User: My target is a DUF1330 domain-containing protein from Streptomyces sp. WAC05374, possibly just one domain of it.

Target sequence: MVVTTSLRTSMGETYPSSGVPDDHACSAAYDAWRRPRGGPYGLISDQPSRFMKDLGMSAYVVIDLDVGNPAGFQEYVEAVTPLIEKAGARNLVVDDDCLVLEGDWRPAALVIHEFAGKEAALAFWDAPEYQPLKALRRKHSTVRVVVAEPR

Starting minibinder, 64 residues: QIDLEAFAKMSPKEPRRFSLYTGAAFMETVRLEKGNPEKVEEARAFARRIREAWEKYQAEKAAQ

Predicted starting complex, target first:
């Protein structure tokens, strides 16, 4: 609810700026991402994303992302979000502080999106409306990206 | 509801982290509220205000 800075705002109508124990970050947007949904959802049948994964149609787009120009990257995210939602993709991981357990790979940020299969991920990646956004992303960030399927 | 100028000035030390996580929060909000266009538009308006505050801050810093 409250937060950092003077970003305290009422929940519900706008992005809340509450609950994030942060010195200088924008807590309202961060709190929305951390949505407190730990409710006792039915363990079965009404978990759509898990149910779709059980049908064997998941693929994971794994992204090593280095944000270069923050404002330009946000412009990209605002523009690409409708396409990602239309594709039915779901963000599973955003972590800019990965714990490196072995080796010399050190992602700047690791981002993972779930798609309903490699074909869905490629359809998004190759969509004509994504191509200008892909160019915008490349202006403001650097990525290395793969698509993997679970066994 | 957010004082955008104060907000922009308070995150100059971690702008990449801030951009990454606010972008992720916007994307997740749109996914969760897709059946509620008013909430989606509120999220979009909020994201636009944040981006404008960052651009203003960067312009002021460059003028120094």
């Amino acid at each position: 609810m409250v937060v950092t800075t003077s970003l305290r705002t009422s929940m519900g109508e706008t992005y809340p700026s509450s609950g994030v124990p942060d010195d200088h970050a924008c807590s309202a947007a961060y709190d929305a991402w951390r949505r407190p949904r730990g409710g006792p959802y039915g363990l079965i049948s009404d978990q759509p994303s898990r149910f779709m994964k059980d049908l064997g149609m998941s693929a994971y787009v794994v992204i090593d992302l280095d944000v270069g120009n923050p404002a330009g990257f946000q412009e990209y995210v605002e523009a690409v979000t409708p396409l990602i939602e239309k594709a039915g993709a779901r963000n599973l991981v955003v972590d800019d502080d990965c714990l490196v357990l072995e080796g010399d790979w050190r992602p700047a940020a690791l981002v993972i999106h779930e798609f309903a299969g490699k074909e869905a991920a490629l359809a998004f990646w190759d969509a004509p409306e994504y191509q200008p956004l892909k160019a915008l992303r490349r202006k403001h960030s650097t990525v290395r990206v793969v698509v993997a399927e679970p066994r | 509801q957010i004082d955008l100028e104060a907000f922009a000035k308070m995150s100059p030390k971690e702008p990449r982290r801030f951009s990454l996580y606010t972008g992720a929060a916007f994307m997740e909000t749109v996914r969760l509220e897709k059946g509620n266009p008013e909430k989606v538009e509120e999220a979009r308006a909020f994201a636009r205000r944040i981006r404008e505050a960052w651009e203003k801050y960067q312009a002021e810093k460059a003028a120094q």

What is the site like?

Advisor: It includes the target's helical stretch from P70 to E85, strand residues such as V67 and V94, loop residue D96, and helical C26 and W33, mixing nonpolar surface with acidic side chains. The binder meets it mainly through helices 2 and 3. All structures and outcomes here are computed, with no measured affinities behind them.

User: Call the best design so far the template, beginning with this one. Evaluate how the binder replacements R17K and R51Y together affect it.

Advisor: This variant is predicted to fall far below the template. In the template, R17 in helix 2 forms a salt bridge with target D96, and R51 in helix 3 forms one with target E78. The variant has no reliable pose, so neither replacement can be singled out.

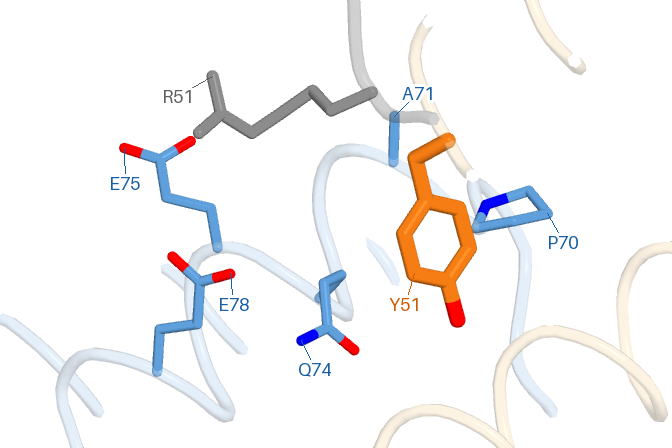
R51Y near target Q74, E75 and E78, with the old side chain gray, the new one orange and target residues blue. In every panel, a dashed line is a polar contact in that particular model; the discussion ignores those that don't recur across predictions.

User: Would you expect R31Y with K34D to destabilise the complex?

Advisor: Yes, the prediction is severe destabilisation. R31 in helix 2 originally lies against target R90, while loop residue K34 pairs with target E85. Aspartate could turn that attraction into repulsion, but the changes come together and the variant's placement is too uncertain to tell.

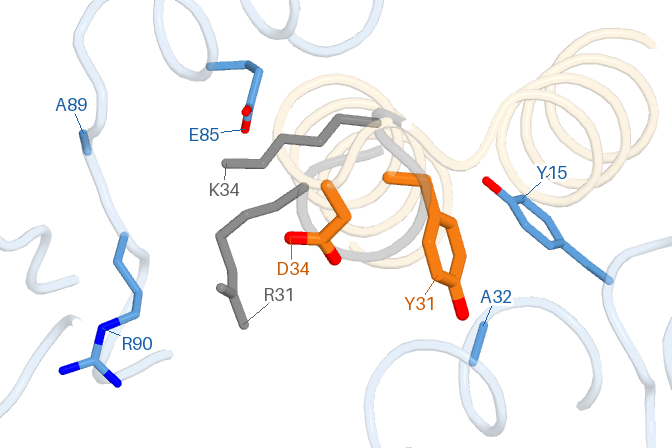
R31Y and K34D laid onto the earlier design's pose, near target E85, A89 and R90.

User: Is W54L an upgrade for binding?

Advisor: Yes, a large predicted upgrade, and it becomes the template. Both side chains, in helix 3, touch target P70 and A71. The smaller leucine may let the helix settle better against them: the pose shifts, binder Q58 reaches target N69 and P70, and binder R17 meets target C26.

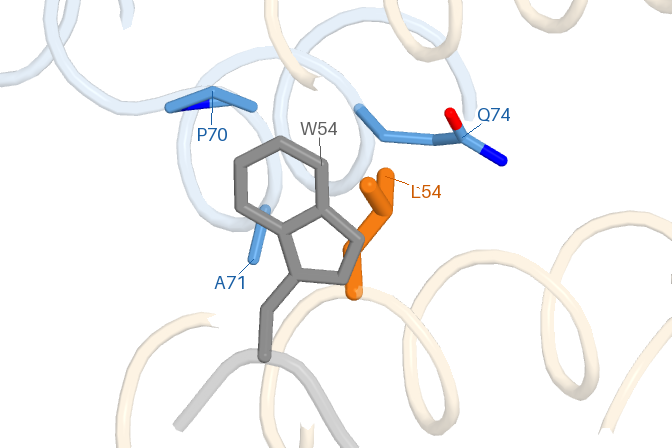
W54L beside target P70, A71 and Q74.

User: Quick question: does R51H make it bind better?

Advisor: No, it is predicted to bind worse. Arginine stretches across target A71, Q74 and E75 and pairs with E78. The shorter, mostly neutral histidine touches only Q74. Binder R48 picks up a salt bridge to E78, apparently without making up the loss.

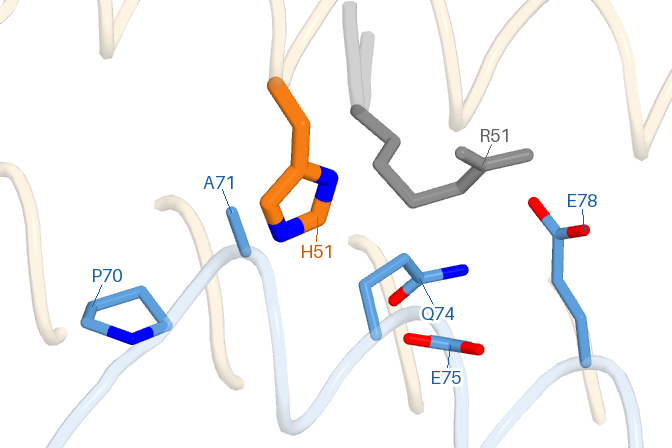
R51H among target A71, Q74, E75 and E78.

User: Evaluate R31K against the template.

Advisor: It probably underperforms. Arginine rests against target R90, whereas lysine only grazes R90 and E85. The charge is unchanged, so arginine's broad, flat end may be what matters.

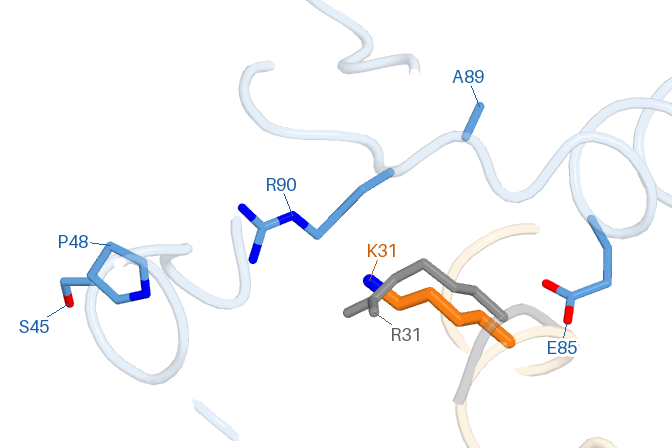
R31K near target E85, A89 and R90.

User: Would S19L destabilise the complex?

Advisor: Yes, the complex is likely destabilised. This helix 2 serine hydrogen-bonds to the backbone of target P70. Leucine touches target P70, F73 and Q74 but cannot make that bond, and the binder shifts, losing contacts with target C26 and Y30. A small polar residue seems to fit better.

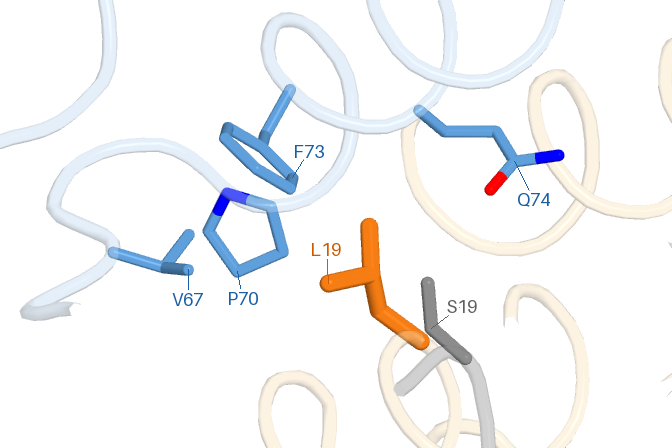
S19L beside target P70, F73 and Q74.

User: Is E14K with M27I an upgrade?

Advisor: No, it's a predicted downgrade. Both sit in helix 2. E14 is near the like-charged target D23, yet lysine finds no lasting partner. Isoleucine keeps methionine's contacts with target T81 and I84 and adds V77. These contacts don't explain the decline.

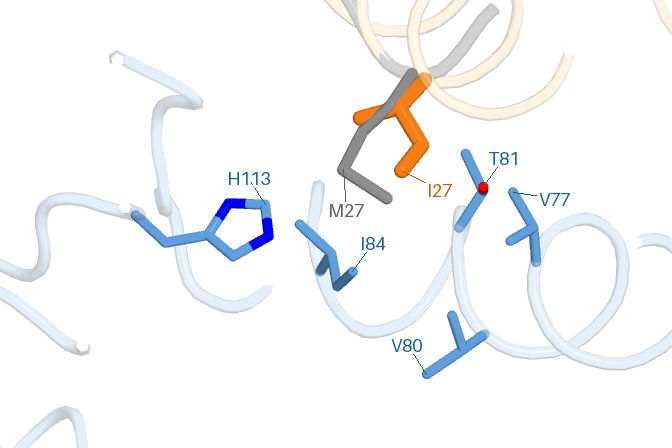
M27I near target V77, T81 and I84.

User: Do F7Y and A47W together improve binding?

Advisor: No, modelled binding is worse. In helix 1, tyrosine loses phenylalanine's contact with target A29. In helix 3, tryptophan covers target Q74, V77 and E78, but A47's backbone hydrogen bond to Q74 disappears, as do helix 2 contacts with target C26 and Y30. Either replacement could be responsible.

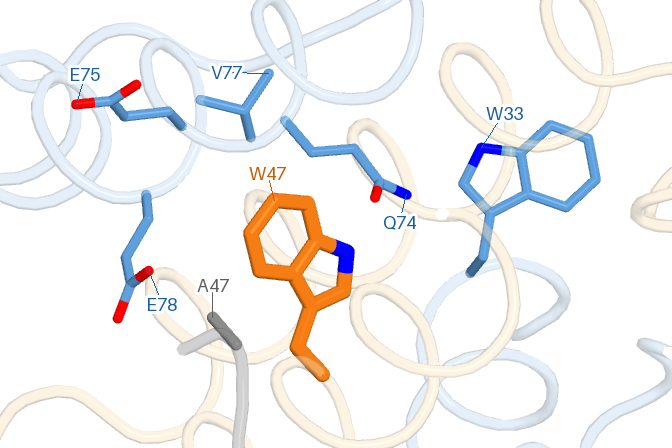
A47W against target Q74, V77 and E78.

User: How does R44I compare with the template?

Advisor: It probably matches it, so R44 stays. This helix 3 arginine hydrogen-bonds to the backbone of target E78, while isoleucine makes no steady contact. Binder S19 gains a bond to target Q74, which may offset the loss.

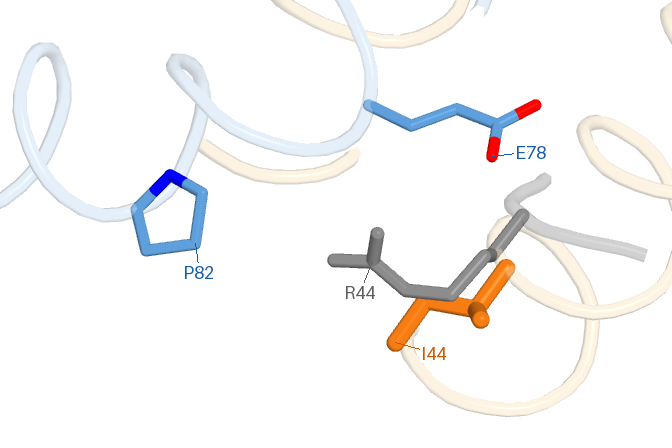
R44I near target E78 and P82.

User: Would you expect P12M to destabilise the complex?

Advisor: No, stability likely stays about the same, and the template is unchanged. This helix 2 proline only brushes target P21, and methionine finds no steady partner, suggesting the position contributes little.

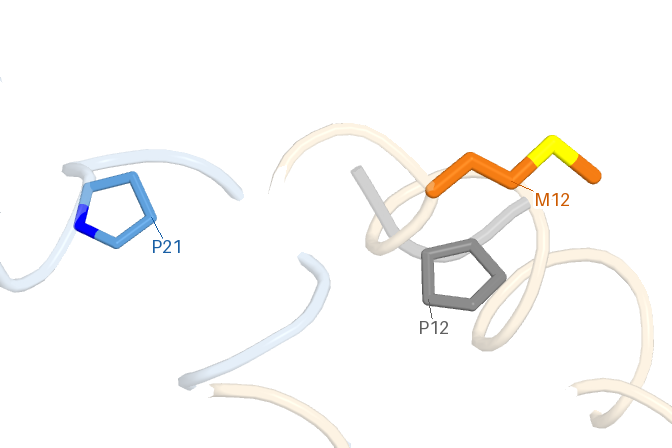
P12M near target P21.

User: Is F18V an upgrade?

Advisor: Yes, it's a predicted upgrade and the new template. Valine keeps phenylalanine's contact with target C26 from helix 2. Less bulk may suit this spot, but the pose shifts without gaining contacts, so the cause is unclear.

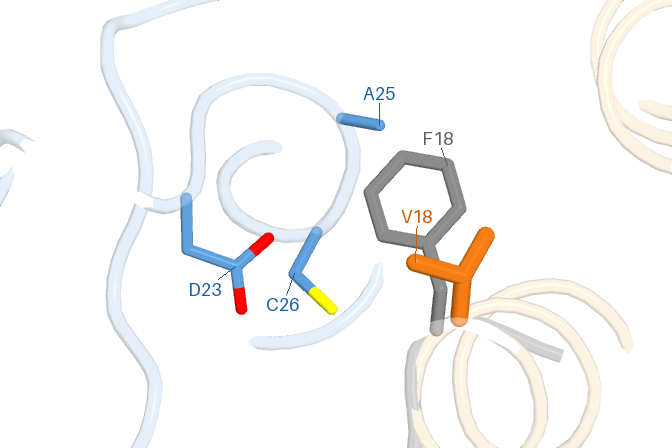
F18V beside target D23, A25 and C26.

User: Do P15L and A47L together help binding?

Advisor: Yes, predicted binding goes up, and both enter the template. L15 in helix 2 keeps proline's contact with target P70. L47 trades alanine's backbone bond to target Q74 for contact with Q74 and E78. Binder T22 also gains a hydrogen bond to Q74, and binder R44 a salt bridge to E78. The credit cannot be divided between the leucines.

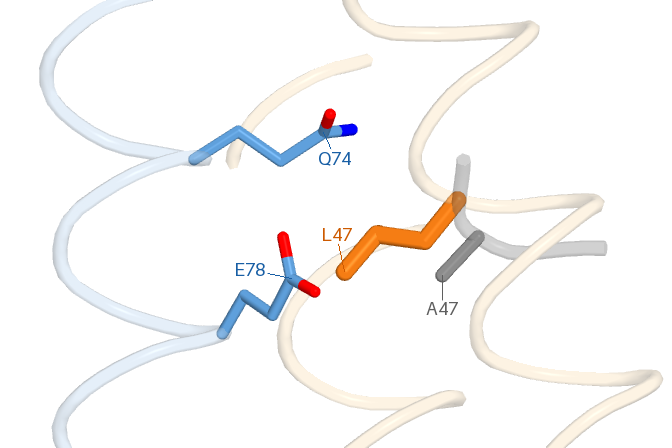
A47L against target Q74 and E78.

User: Evaluate R51Y alone on this template.

Advisor: It probably underperforms by a wide margin. Tyrosine still touches target A71 and Q74, but loses the contact with E75, the backbone hydrogen bond to Q74 and the salt bridge with E78. As with histidine, a ring seems a poor substitute for a long, positive side chain beside these glutamates.

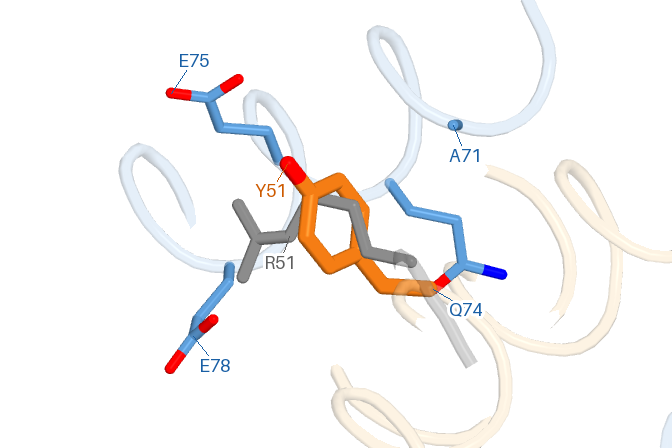
R51Y among target A71, Q74, E75 and E78.

User: Would L54W destabilise the complex?

Advisor: Yes, it is likely to be greatly destabilised. Tryptophan still touches target P70 and A71, but binder Q58 loses target N69 and P70, and binder L15 loses P70. This mirrors the earlier replacement and supports the idea that bulk here displaces neighbouring contacts.

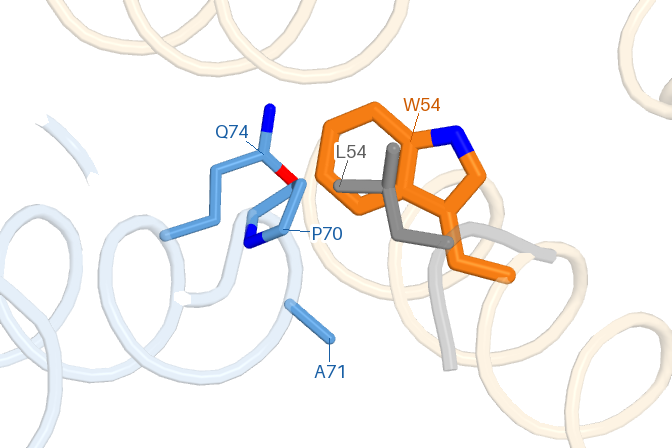
L54W beside target P70, A71 and Q74.

User: Is L47R an upgrade?

Advisor: No, it's a predicted downgrade. Arginine keeps leucine's contacts, hydrogen-bonds to target Q74 and forms a salt bridge with target E78. However, binder R48 loses its own bridge to E78, and binder F26 loses contact there. Another arginine may simply compete for a well-supplied glutamate.

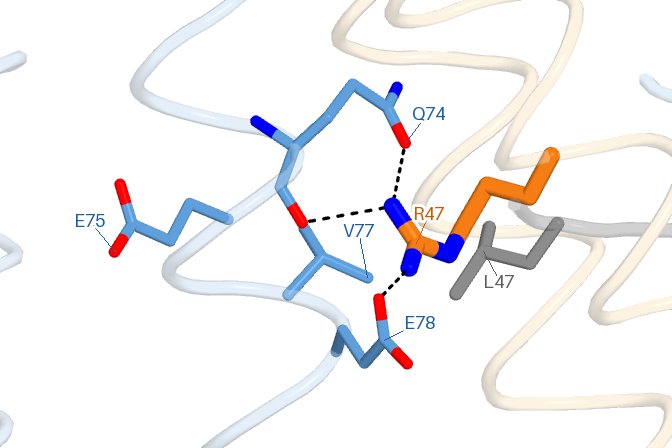
L47R near target Q74, V77 and E78.

User: Quick question: does A25K with R51F bind better?

Advisor: No, it is predicted to bind far worse. A25 in helix 2 lightly touches target A29 and W33, while lysine has no steady partner. Phenylalanine covers target A71, Q74 and E75 but loses the E78 salt bridge and the backbone bond to Q74. That fits the other results at position 51, though A25K may contribute.

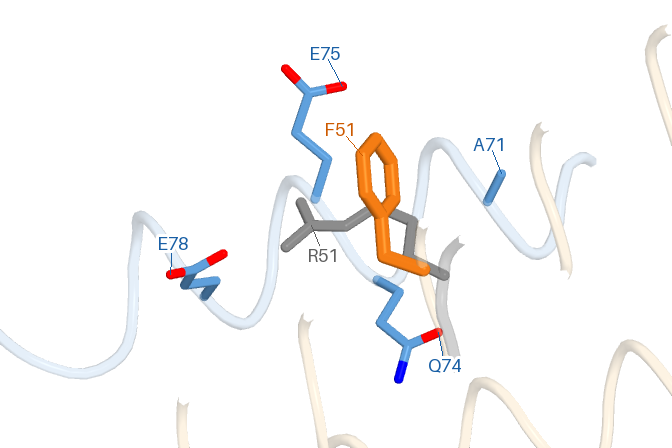
R51F among target A71, Q74, E75 and E78.

User: Evaluate R16L with F46L against the template.

Advisor: It probably does far worse. R16 in helix 2 spans target V67 and P70; leucine keeps only V67, and binder L15 also loses P70. Position 46 in helix 3 has no steady target contact either way, though it could affect the binder's own fold. Their effects cannot be separated.

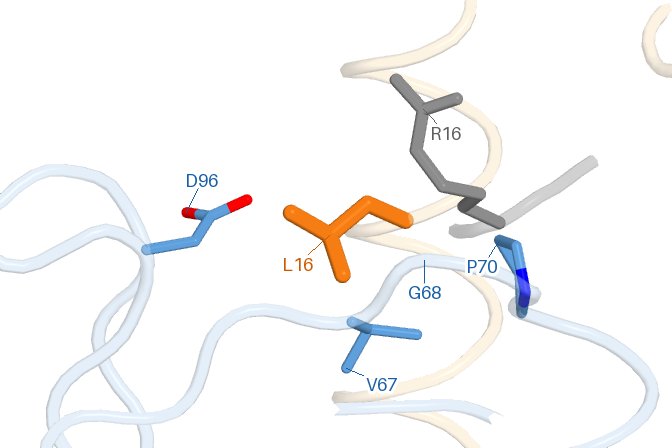
R16L near target V67, G68 and P70.

User: Would I50V destabilise the complex?

Advisor: No, stability is expected to stay about level, so I50 remains. Both side chains, in helix 3, only skim target Q74. The shifted pose adds contacts with target Y30 and W33 without evident benefit.

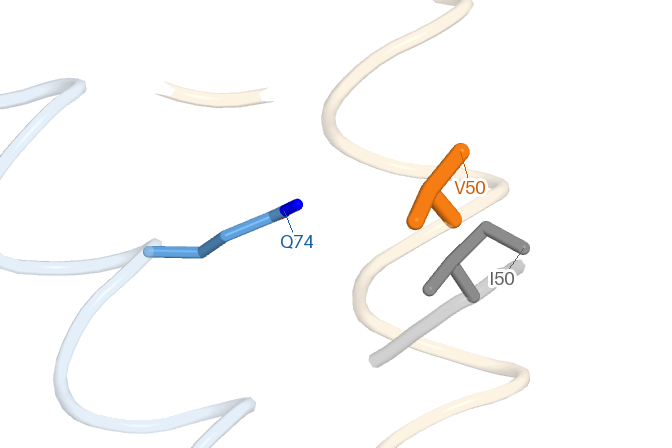
I50V near target Q74.

User: Is R17M an upgrade?

Advisor: No, it's a predicted downgrade. Methionine still touches target D96 but cannot form arginine's salt bridge, and binder L20 loses D96 too. Contacts with target P70 also slip, suggesting the charge helps position the binder.

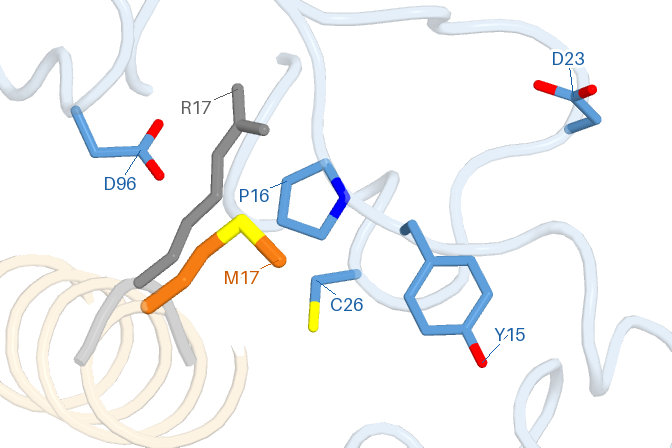
R17M near target D23, C26 and D96.

User: Which design is best overall?

Advisor: The template carrying P15L, F18V, A47L and W54L. It is predicted to bind far better than the start, with a confidently modelled interface.

Final sequence: QIDLEAFAKMSPKELRRVSLYTGAAFMETVRLEKGNPEKVEEARAFLRRIREALEKYQAEKAAQ

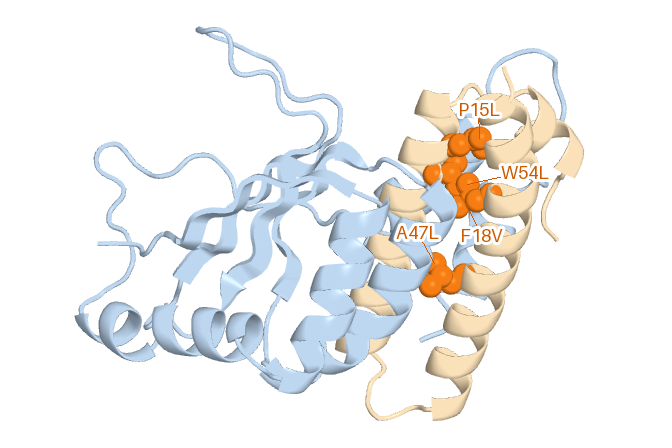
The final complex, with the target pale blue, the binder pale orange and side chains that differ from the start as orange spheres.

User: What does this target want from a binder?

Advisor: The predictions favor long, positive side chains at its acidic residues: binder R51 at target E78 and binder R17 at target D96. Binder R44 and R48 also pair with E78, and binder K34 with target E85, though their individual value is less established. Binder position 31 does better with arginine than lysine beside target R90.

They also favor moderately sized nonpolar residues: binder L54 against target P70 and A71, V18 in place of phenylalanine, and L15 with L47, supported only as a pair. Binder S19 supplies a small hydrogen-bond donor to the backbone of target P70. Binder Y21 at target D96, and F26 and M27 around target T81, also carry the modelled interface but are never replaced alone.

The predictions argue against rings at binder position 51, tryptophan at 54, leucine at 19, losing the charge at 17 and adding an arginine at 47. A side chain that gains contacts of its own can still leave the design worse off when others lose theirs.